Biochemist: The target is a Fic/DOC family protein from unclassified Methanothrix: MEKLTEEKVTQIHDFLIAEMGGNPGIRDRATLYFLVEAINHEKDLFRKAAYALFLADRHPFWDGQKRTAFALADFILRENSYRFNRDDRTEIMRVIIRIAEYRCPEGEVIDAIAEWIKKKALMLE

The starting nanobody, numbered sequentially rather than by an antibody scheme, is: QVQLVESGGGLVQAGDSLRLACAASGITDSILYMGWFRQAPGKEREYIARILRLSGKAYYADSVKGRYTISRDNAKNTAYLQMNSLKPEDTANYYCAAILFDSLPRSWDDPEYWGQGTQVTVSS

In silico complex, binder last:
């Protein structure tokens, strides 16, 4: 699996800001760095995608955290022959909002979120 | 809505084994975690174990690690707690609990659904 970079995450974020509006740019580079490192350290695909959703909690950018979290998780899945079902977008966004609002300790819930993502992911082809 | 019904409690002697069951009904496909707490008289409720319904990954409190095993049977929507080498300090009311996917993210510290409890008494 190709290693995720801060540059790739920023590209995803910048694309979304160009489409939806909002303030571009990184608010907290250390937070972005540690998020990317956590994702790269993780071996399990669905745990990688679960950590990506915590972008919404860590708030590394000025705007667009929740949509970037969704797009990053979907990108990770697609790089590994999976994707989210379009019909589940509303449900997935609700989970992301709860991650952002509750500031949950990721270590307590990461396995649960990964299990949920595995249930929602569809294999490409 | 989910309903939880515990069974299998009773009076046993120290060193015995006992198996508790928790049968779930209702929207059981929405269950994320099932697991167990216990409460001895005059004590605070204590986490024991939990299991992720789909994967079967299990977690244990240190106080019971190595003596208790949690498992589940998804065809019966039932979680089991096997308790071995029981001690008098294991005497408590044992409660089944559950968290649903709709409550993600939610910590096991505050489960959504509770059973009525089943008493386990371990005599010396």
């Amino acid at each position: 699996m190709e290693k995720l970079t801060e540059e790739k995450v920023t590209q995803i974020h910048d694309f979304l800001i160009a489409e939806m509006g909002g303030n571009p740019g990184i608010r907290d580079r250390a937070t972005l760095y540690f998020l990317v490192e956590a994702i790269n350290h993780e071996k399990d695909l669905f745990r990688k995608a679960a950590y990506a959703l915590f972008l919404a909690d860590r708030h590394p950018f000025w705007d667009g955290q929740k949509r970037t979290a969704f797009a990053l998780a979907d990108f990770i899945l697609r790089e590994n022959s999976y994707r989210f079902n379009r019909d589940d977008r509303t449900e997935i966004m609700r989970v992301i909002i709860r991650i952002a609002e509750y500031r949950c300790p990721e270590g307590e819930v990461i396995d649960a979120i990964a299990e949920w993502i595995k249930k929602k992911a569809l294999m490409l082809e | 809505q989910v309903q939880l019904v515990e069974s299998g409690g009773g009076l046993v002697q120290a060193g015995d084994s006992l198996r508790l069951a928790c049968a779930a009904s209702g929207i059981t496909d929405s269950i994320l975690y099932m697991g167990w707490f216990r409460q001895a008289p005059g004590k605070e409720r204590e986490y024991i174990a939990r299991i992720l319904r789909l994967s079967g990954k299990a977690y244990y409190a240190d106080s019971v690690k190595g003596r208790y095993t949690i498992s589940r049977d998804n065809a019966k929507n039932t979680a089991y707690l096997q308790m071995n080498s029981l001690k008098p300090e294991d005497t408590a009311n044992y409660y089944c609990a559950a968290i649903l996917f709709d409550s993600l993210p939610r910590s096991w510290d505050d489960p959504e659904y509770w059973g009525q409890g089943t008493q386990v008494t371990v005599s010396s």

Structural biologist: Every structure and binding outcome we discuss is computed, not measured.

Biochemist: What does changing the binder's leucine 32 to tyrosine do in CDR1?

Structural biologist: It is predicted to be harmful. Leu32 rests against the target's Ala112, and the mutant has no reliable placement. The aromatic ring may be too bulky beside that helix.

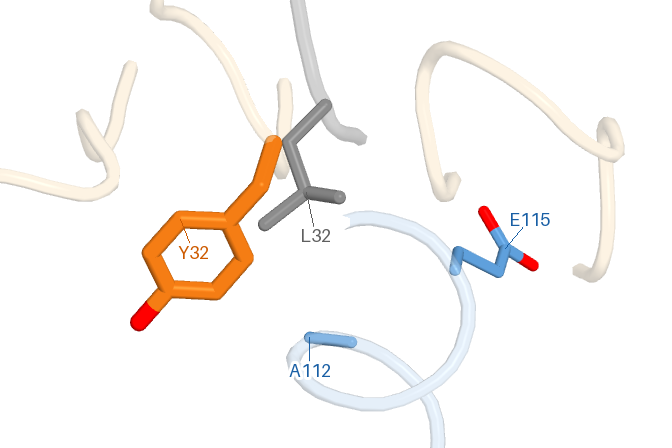
Leucine 32 to tyrosine, with the old side chain gray, the new one orange, and target Ala112 and Glu115 blue. Dashes in these pictures mark polar contacts in a single prediction; only those that persist from model to model count as bonds in the text.

Biochemist: And proline 105 to valine, in CDR3?

Structural biologist: The modelled interaction is about unchanged, so the starting design stays. Valine, similarly small and nonpolar, lies against target Arg98 as proline does. Binder Leu104 gains a backbone hydrogen bond to target Tyr102, while binder Leu52 leaves target Ala112.

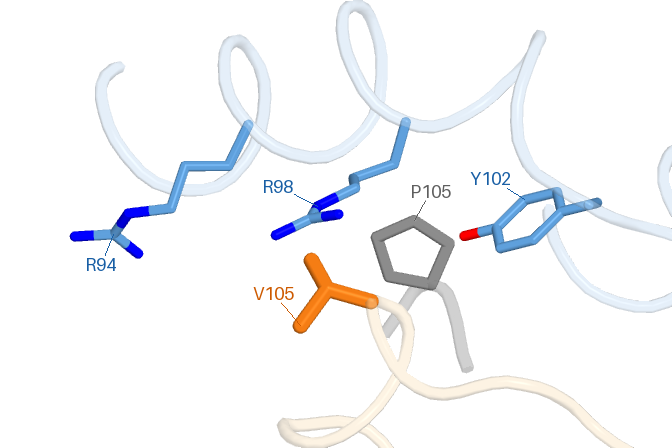
Proline 105 to valine, with target Arg94, Arg98 and Tyr102.

Biochemist: What about leucine 54 to lysine, in CDR2?

Structural biologist: The modelled interaction gets weaker. Leu54 lies against target Glu115 and Lys119, with a backbone hydrogen bond to the glutamate. The mutant's position is uncertain, but a positive charge beside Lys119 may be unwelcome.

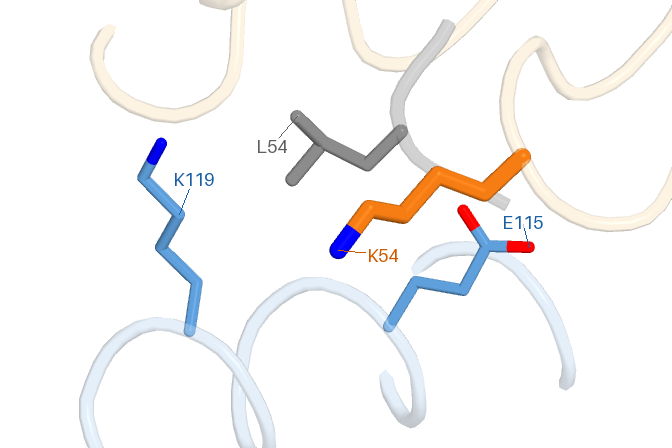
Leucine 54 to lysine, with target Glu115 and Lys119.

Biochemist: Suppose leucine 54 to arginine accompanies phenylalanine 101 to methionine, leucine 104 to asparagine and arginine 106 to isoleucine in CDR3?

Structural biologist: That is predicted to be harmful, and no convincing complex forms. Originally, binder Phe101 covers target Trp116 and Lys119, and Leu104 meets target Val95, while Arg106 has no steady partner. Lost nonpolar packing is plausible, but no substitution can be singled out.

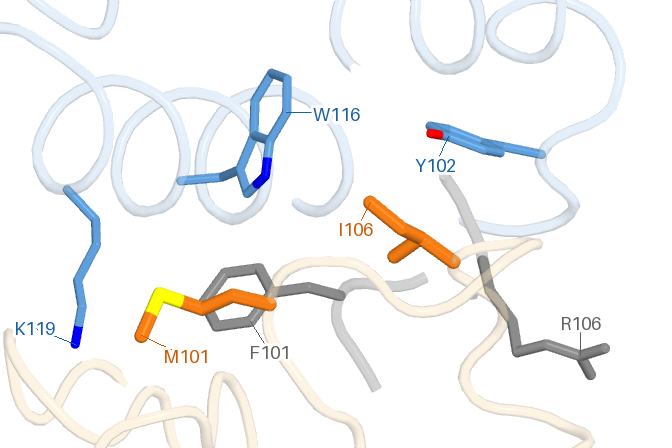
Phenylalanine 101 to methionine and arginine 106 to isoleucine, with target Tyr102, Trp116 and Lys119.

Biochemist: How does proline 105 to leucine fare?

Structural biologist: It weakens the modelled interaction. Proline sits against target Arg98, whereas this mutant cannot be placed with confidence. Since valine is tolerated in the same background, leucine's greater length may be the difficulty.

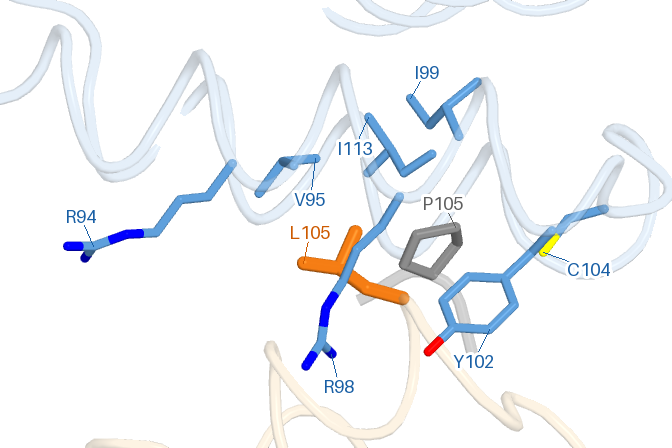
Proline 105 to leucine, overlaid on the earlier pose, with target Val95, Arg98 and Tyr102.

Biochemist: What of serine 30 to aspartate, arginine 53 to alanine, tryptophan 108 to tyrosine and aspartate 110 to glutamate, across all three CDRs?

Structural biologist: The modelled interaction gets much stronger, making this the best design so far. Unlike the tryptophan, which has no steady contact, binder Tyr108 nestles against target Tyr102, Cys104 and Ala112 and hydrogen-bonds to target Glu108. Ala53 removes a positive charge near target Lys119, which Asp30 now brushes; position 110 still lacks a partner.

Elsewhere, binder Asp102 gains a salt bridge to target Lys120, and binder Phe101 and Leu104 gain backbone hydrogen bonds. Better charge matching and new packing may both contribute, and all four substitutions carry forward.

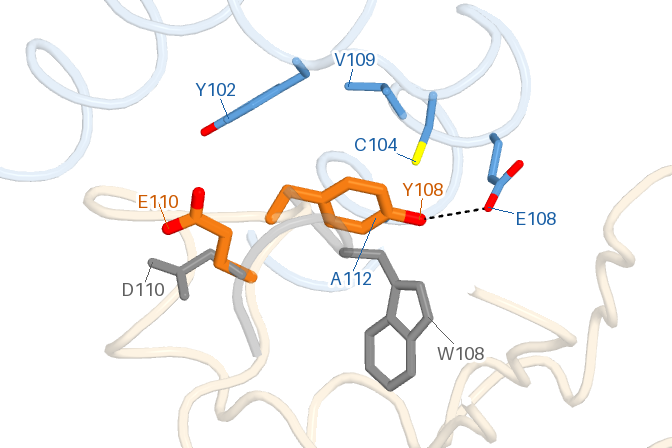
Tryptophan 108 to tyrosine and aspartate 110 to glutamate, with target Tyr102, Cys104, Glu108 and Ala112.

Biochemist: And alanine 53 to leucine, proline 105 to valine, tyrosine 108 to tryptophan and aspartate 109 to asparagine?

Structural biologist: Together they are predicted to be very harmful, leaving no dependable pose. Tryptophan lacks the hydroxyl suited to target Glu108, and asparagine may disturb binder Asp109's hydrogen bond to the backbone of target Arg103. Their separate effects are unknown.

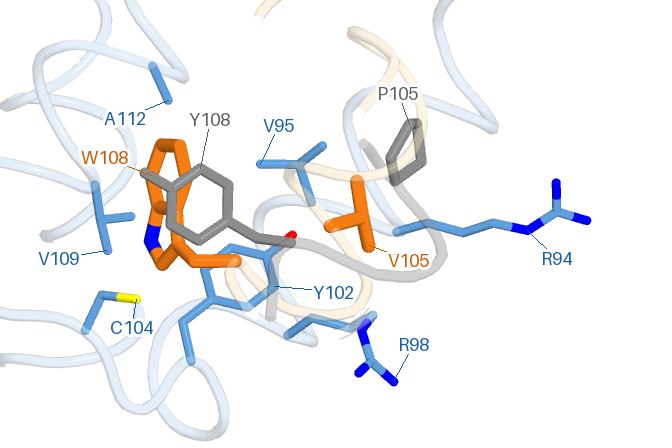
Proline 105 to valine and tyrosine 108 to tryptophan, overlaid on the earlier pose, with target Val95, Tyr102 and Cys104.

Biochemist: What about proline 105 to valine with glutamate 112 to aspartate, both in CDR3?

Structural biologist: The modelled interaction gets weaker. In the best design so far, Pro105 contacts target Glu91, Arg94, Val95 and Trp116; valine meets target Tyr102 instead. Binder residue 112 has no steady contact either way. Losing the bridge to target Lys120 and hydrogen bonds to target Trp116 and Glu108 may explain the decline.

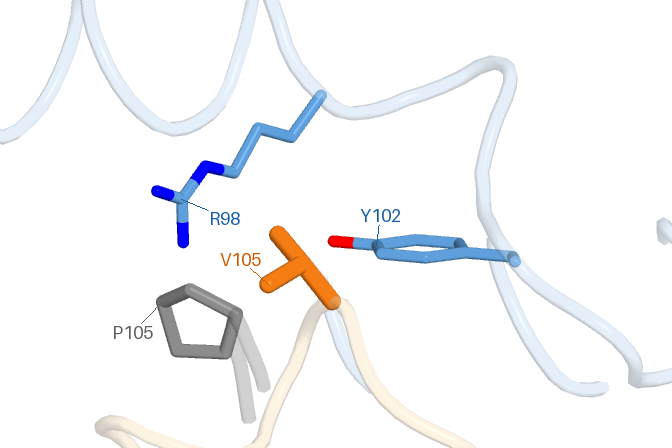
Proline 105 to valine, with target Arg98 and Tyr102.

Biochemist: And proline 105 to valine with leucine 104 to arginine?

Structural biologist: This pair is predicted to be helpful and carries forward. Leu104's contacts with target Tyr102, Ile113 and Trp116 give way to arginine lying against target Arg98, despite their like charges. Val105 only grazes target Tyr102.

Those contacts hardly explain a gain, but the binder also shifts: its Leu32 reaches target Tyr102 and Glu115, and its Ala53 makes a backbone hydrogen bond to Glu115. The benefit may lie in that rearrangement.

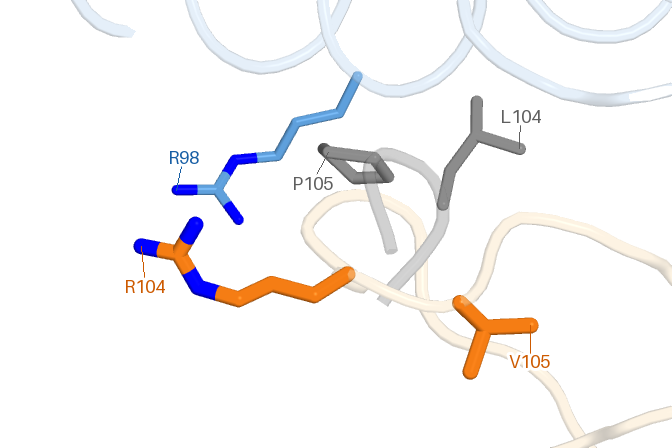
Proline 105 to valine and leucine 104 to arginine, with target Arg98.

Biochemist: How about leucine 32 to glutamine with alanine 53 to leucine?

Structural biologist: The modelled interaction becomes much weaker, with no trustworthy placement. Glutamine puts a polar group where leucine meets target Tyr102, Ala112 and Glu115, and a larger residue 53 might crowd its backbone hydrogen bond to Glu115.

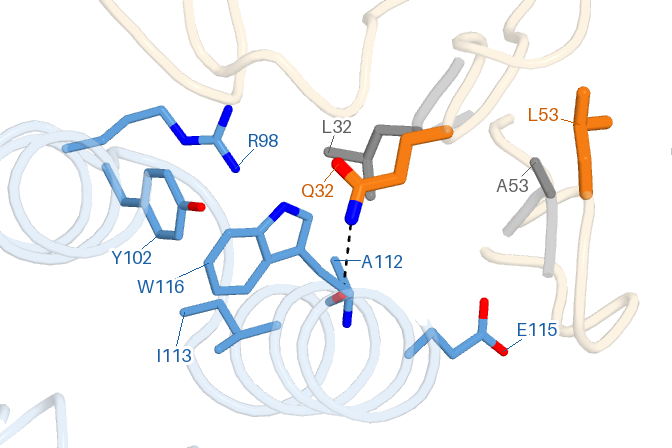
Leucine 32 to glutamine and alanine 53 to leucine, with target Tyr102, Ala112 and Glu115.

Biochemist: What do lysine 57 to leucine and tyrosine 59 to asparagine do in CDR2?

Structural biologist: They are predicted to be very harmful. Both original residues hold target Asp111, Lys57 by a salt bridge and Tyr59 by a hydrogen bond. The mutant's pose is unresolved, but leucine has no charge and asparagine may not reach.

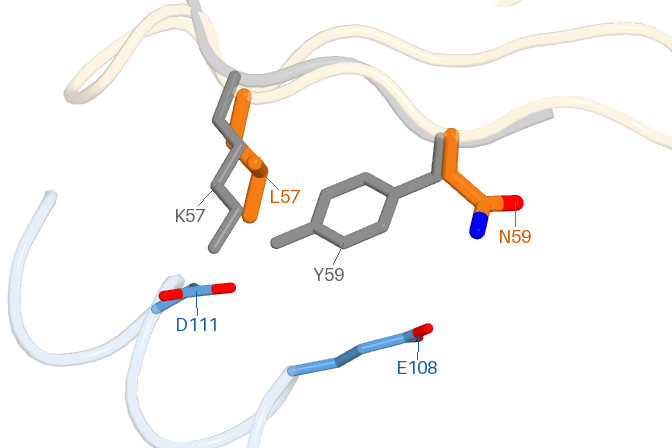
Lysine 57 to leucine and tyrosine 59 to asparagine, overlaid on the earlier pose, with target Glu108 and Asp111.

Biochemist: And alanine 53 to valine, phenylalanine 101 to tyrosine, arginine 104 to isoleucine and arginine 106 to lysine?

Structural biologist: The modelled interaction gets far weaker. Tyr101 keeps phenylalanine's partners, and Ile104 settles against target Val95, Ala112, Ile113 and Trp116, but the binder moves. Val53 loses the backbone hydrogen bond to target Glu115, and Lys106 loses arginine's salt bridge to target Glu101 and backbone hydrogen bond to target Arg103. The added nonpolar packing apparently cannot offset such losses.

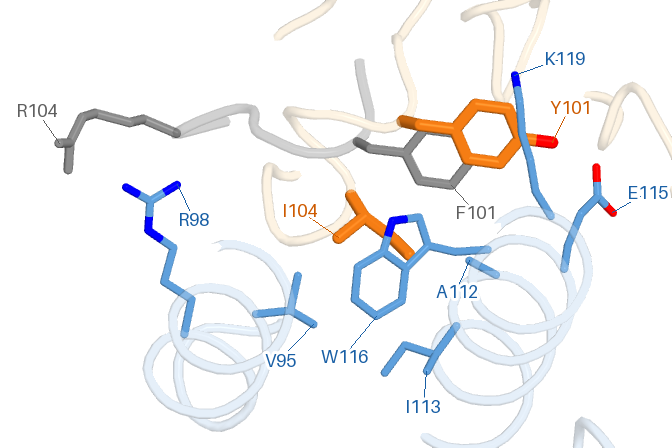
Phenylalanine 101 to tyrosine and arginine 104 to isoleucine, with target Val95, Ile113, Trp116 and Lys119.

Biochemist: What happens with serine 55 to leucine and phenylalanine 101 to leucine?

Structural biologist: That is predicted to be very harmful, and no clear complex emerges. Leucine cannot replace the side-chain hydrogen bond from Ser55, in CDR2, to target Glu115. It may also cover target Trp116 and Lys119 less well than Phe101's ring.

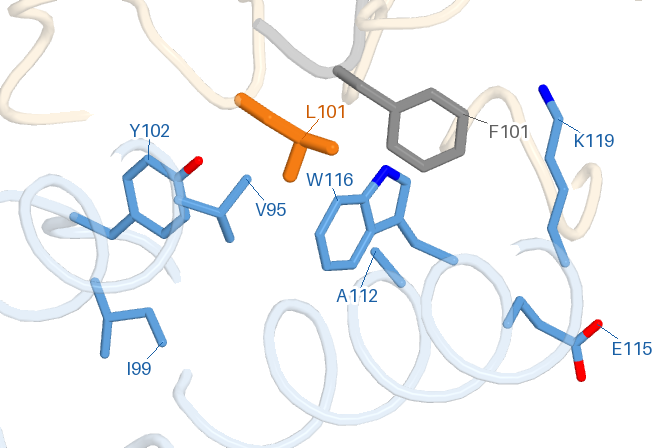
Phenylalanine 101 to leucine, with target Glu115, Trp116 and Lys119.

Biochemist: And tyrosine 33 to valine, leucine 54 to asparagine, lysine 57 to arginine and phenylalanine 101 to methionine?

Structural biologist: A much weaker modelled interaction results, without a reliable pose. Tyr33, in CDR1, only skims the target, but Leu54 and Phe101 both press on target Glu115 and Lys119, and Lys57 pairs with target Asp111. Disturbed packing along that helix is a plausible cause.

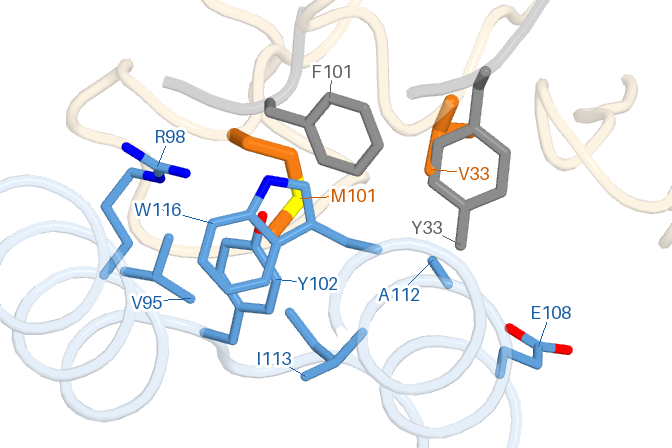
Phenylalanine 101 to methionine and tyrosine 33 to valine, with target Tyr102, Glu108, Ala112 and Trp116.

Biochemist: What about arginine 104 to glutamine?

Structural biologist: The modelled interaction gets stronger, giving a new best design so far. Arginine lies against target Arg98, whereas neutral glutamine makes only glancing contact. Relief of charge repulsion probably outweighs the lost packing.

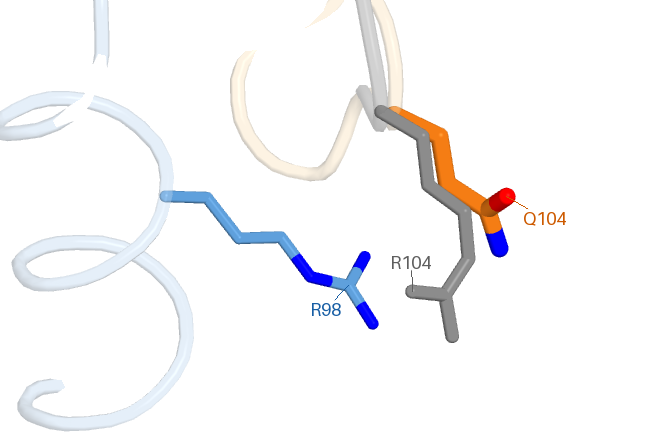
Arginine 104 to glutamine, with target Arg98.

Biochemist: How do aspartate 29 to alanine, leucine 52 to isoleucine, leucine 100 to tyrosine and aspartate 102 to glycine fare?

Structural biologist: They are predicted to be very harmful, leaving the placement uncertain. Glycine removes binder Asp102's salt bridges to target Arg94 and Arg98 and may loosen CDR3. The others could matter too: Asp29 has a backbone hydrogen bond to target Lys119, Leu52 rests on target Asp111 and Glu115, and Leu100 brushes target Tyr102.

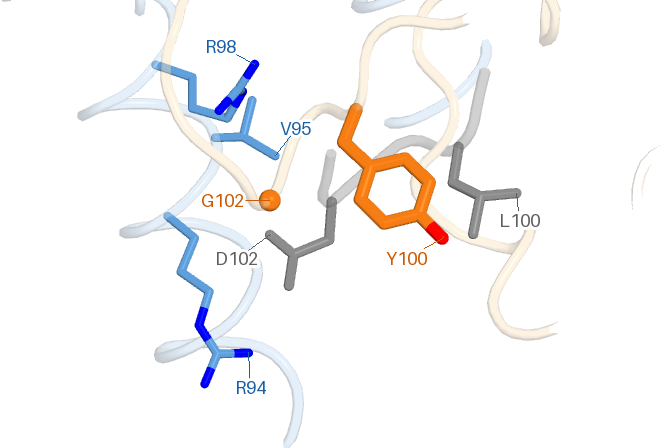
Aspartate 102 to glycine and leucine 100 to tyrosine, with target Arg94, Val95 and Arg98.

Biochemist: And leucine 52 to threonine with arginine 106 to proline?

Structural biologist: The modelled interaction gets much weaker, with no credible pose. Threonine offers less nonpolar surface to target Asp111 and Glu115. Proline cannot form the salt bridge to target Glu101 and may disrupt the backbone hydrogen bond with target Arg103.

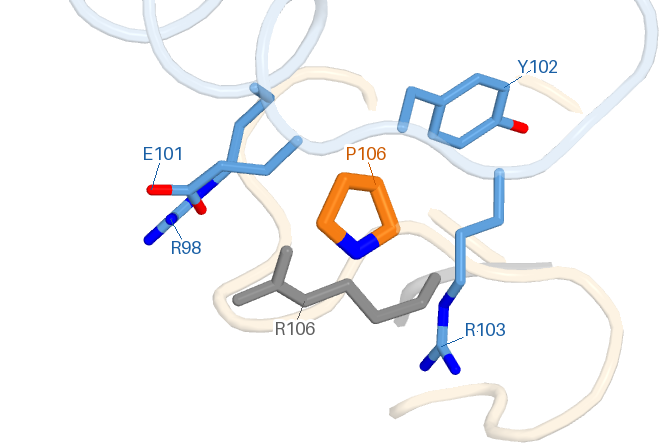
Arginine 106 to proline, with target Glu101, Tyr102 and Arg103.

Biochemist: Which design is best overall?

Structural biologist: The one combining serine 30 to aspartate, arginine 53 to alanine, leucine 104 to glutamine, proline 105 to valine, tryptophan 108 to tyrosine and aspartate 110 to glutamate. Its interface is confidently predicted, and its modelled interaction is far stronger than at the start: QVQLVESGGGLVQAGDSLRLACAASGITDDILYMGWFRQAPGKEREYIARILALSGKAYYADSVKGRYTISRDNAKNTAYLQMNSLKPEDTANYYCAAILFDSQVRSYDEPEYWGQGTQVTVSS

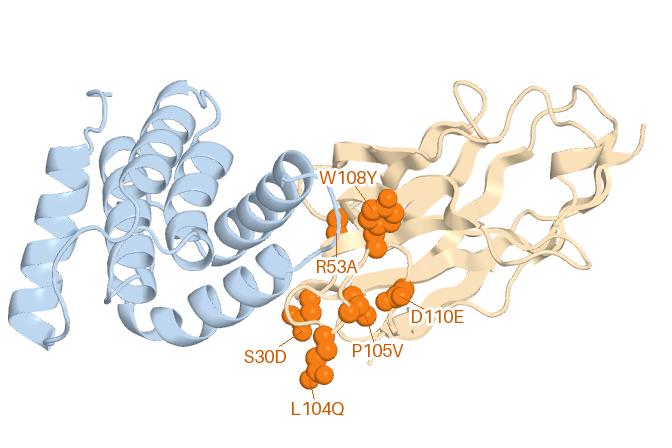
The final complex, with the target pale blue, the binder pale orange and the substituted side chains as orange spheres.

Biochemist: So what does this target want from a binder?

Structural biologist: The predictions favor a close fit along the target helix bearing Asp111, Glu115, Trp116 and Lys119. The binder supplies leucines at 32, 52 and 54 and an aromatic Phe101 for packing, small Ala53 and Ser55 for hydrogen bonds to Glu115, and Lys57 and Tyr59 for Asp111.

Around this, they favor complementary charges: binder Asp30 with target Lys119, Arg50 with target Glu108, Asp102 with target Arg94 and Arg98, Arg106 with target Glu101, and Glu110 with target Arg103. Binder Tyr108 adds packing against target Cys104. Many of these preferences rest on contacts or grouped substitutions.

Single substitutions give the clearest guidance on what to avoid: the predictions disfavor tyrosine at 32, lysine at 54 and leucine at 105, and prefer neutral glutamine to arginine at 104, beside target Arg98.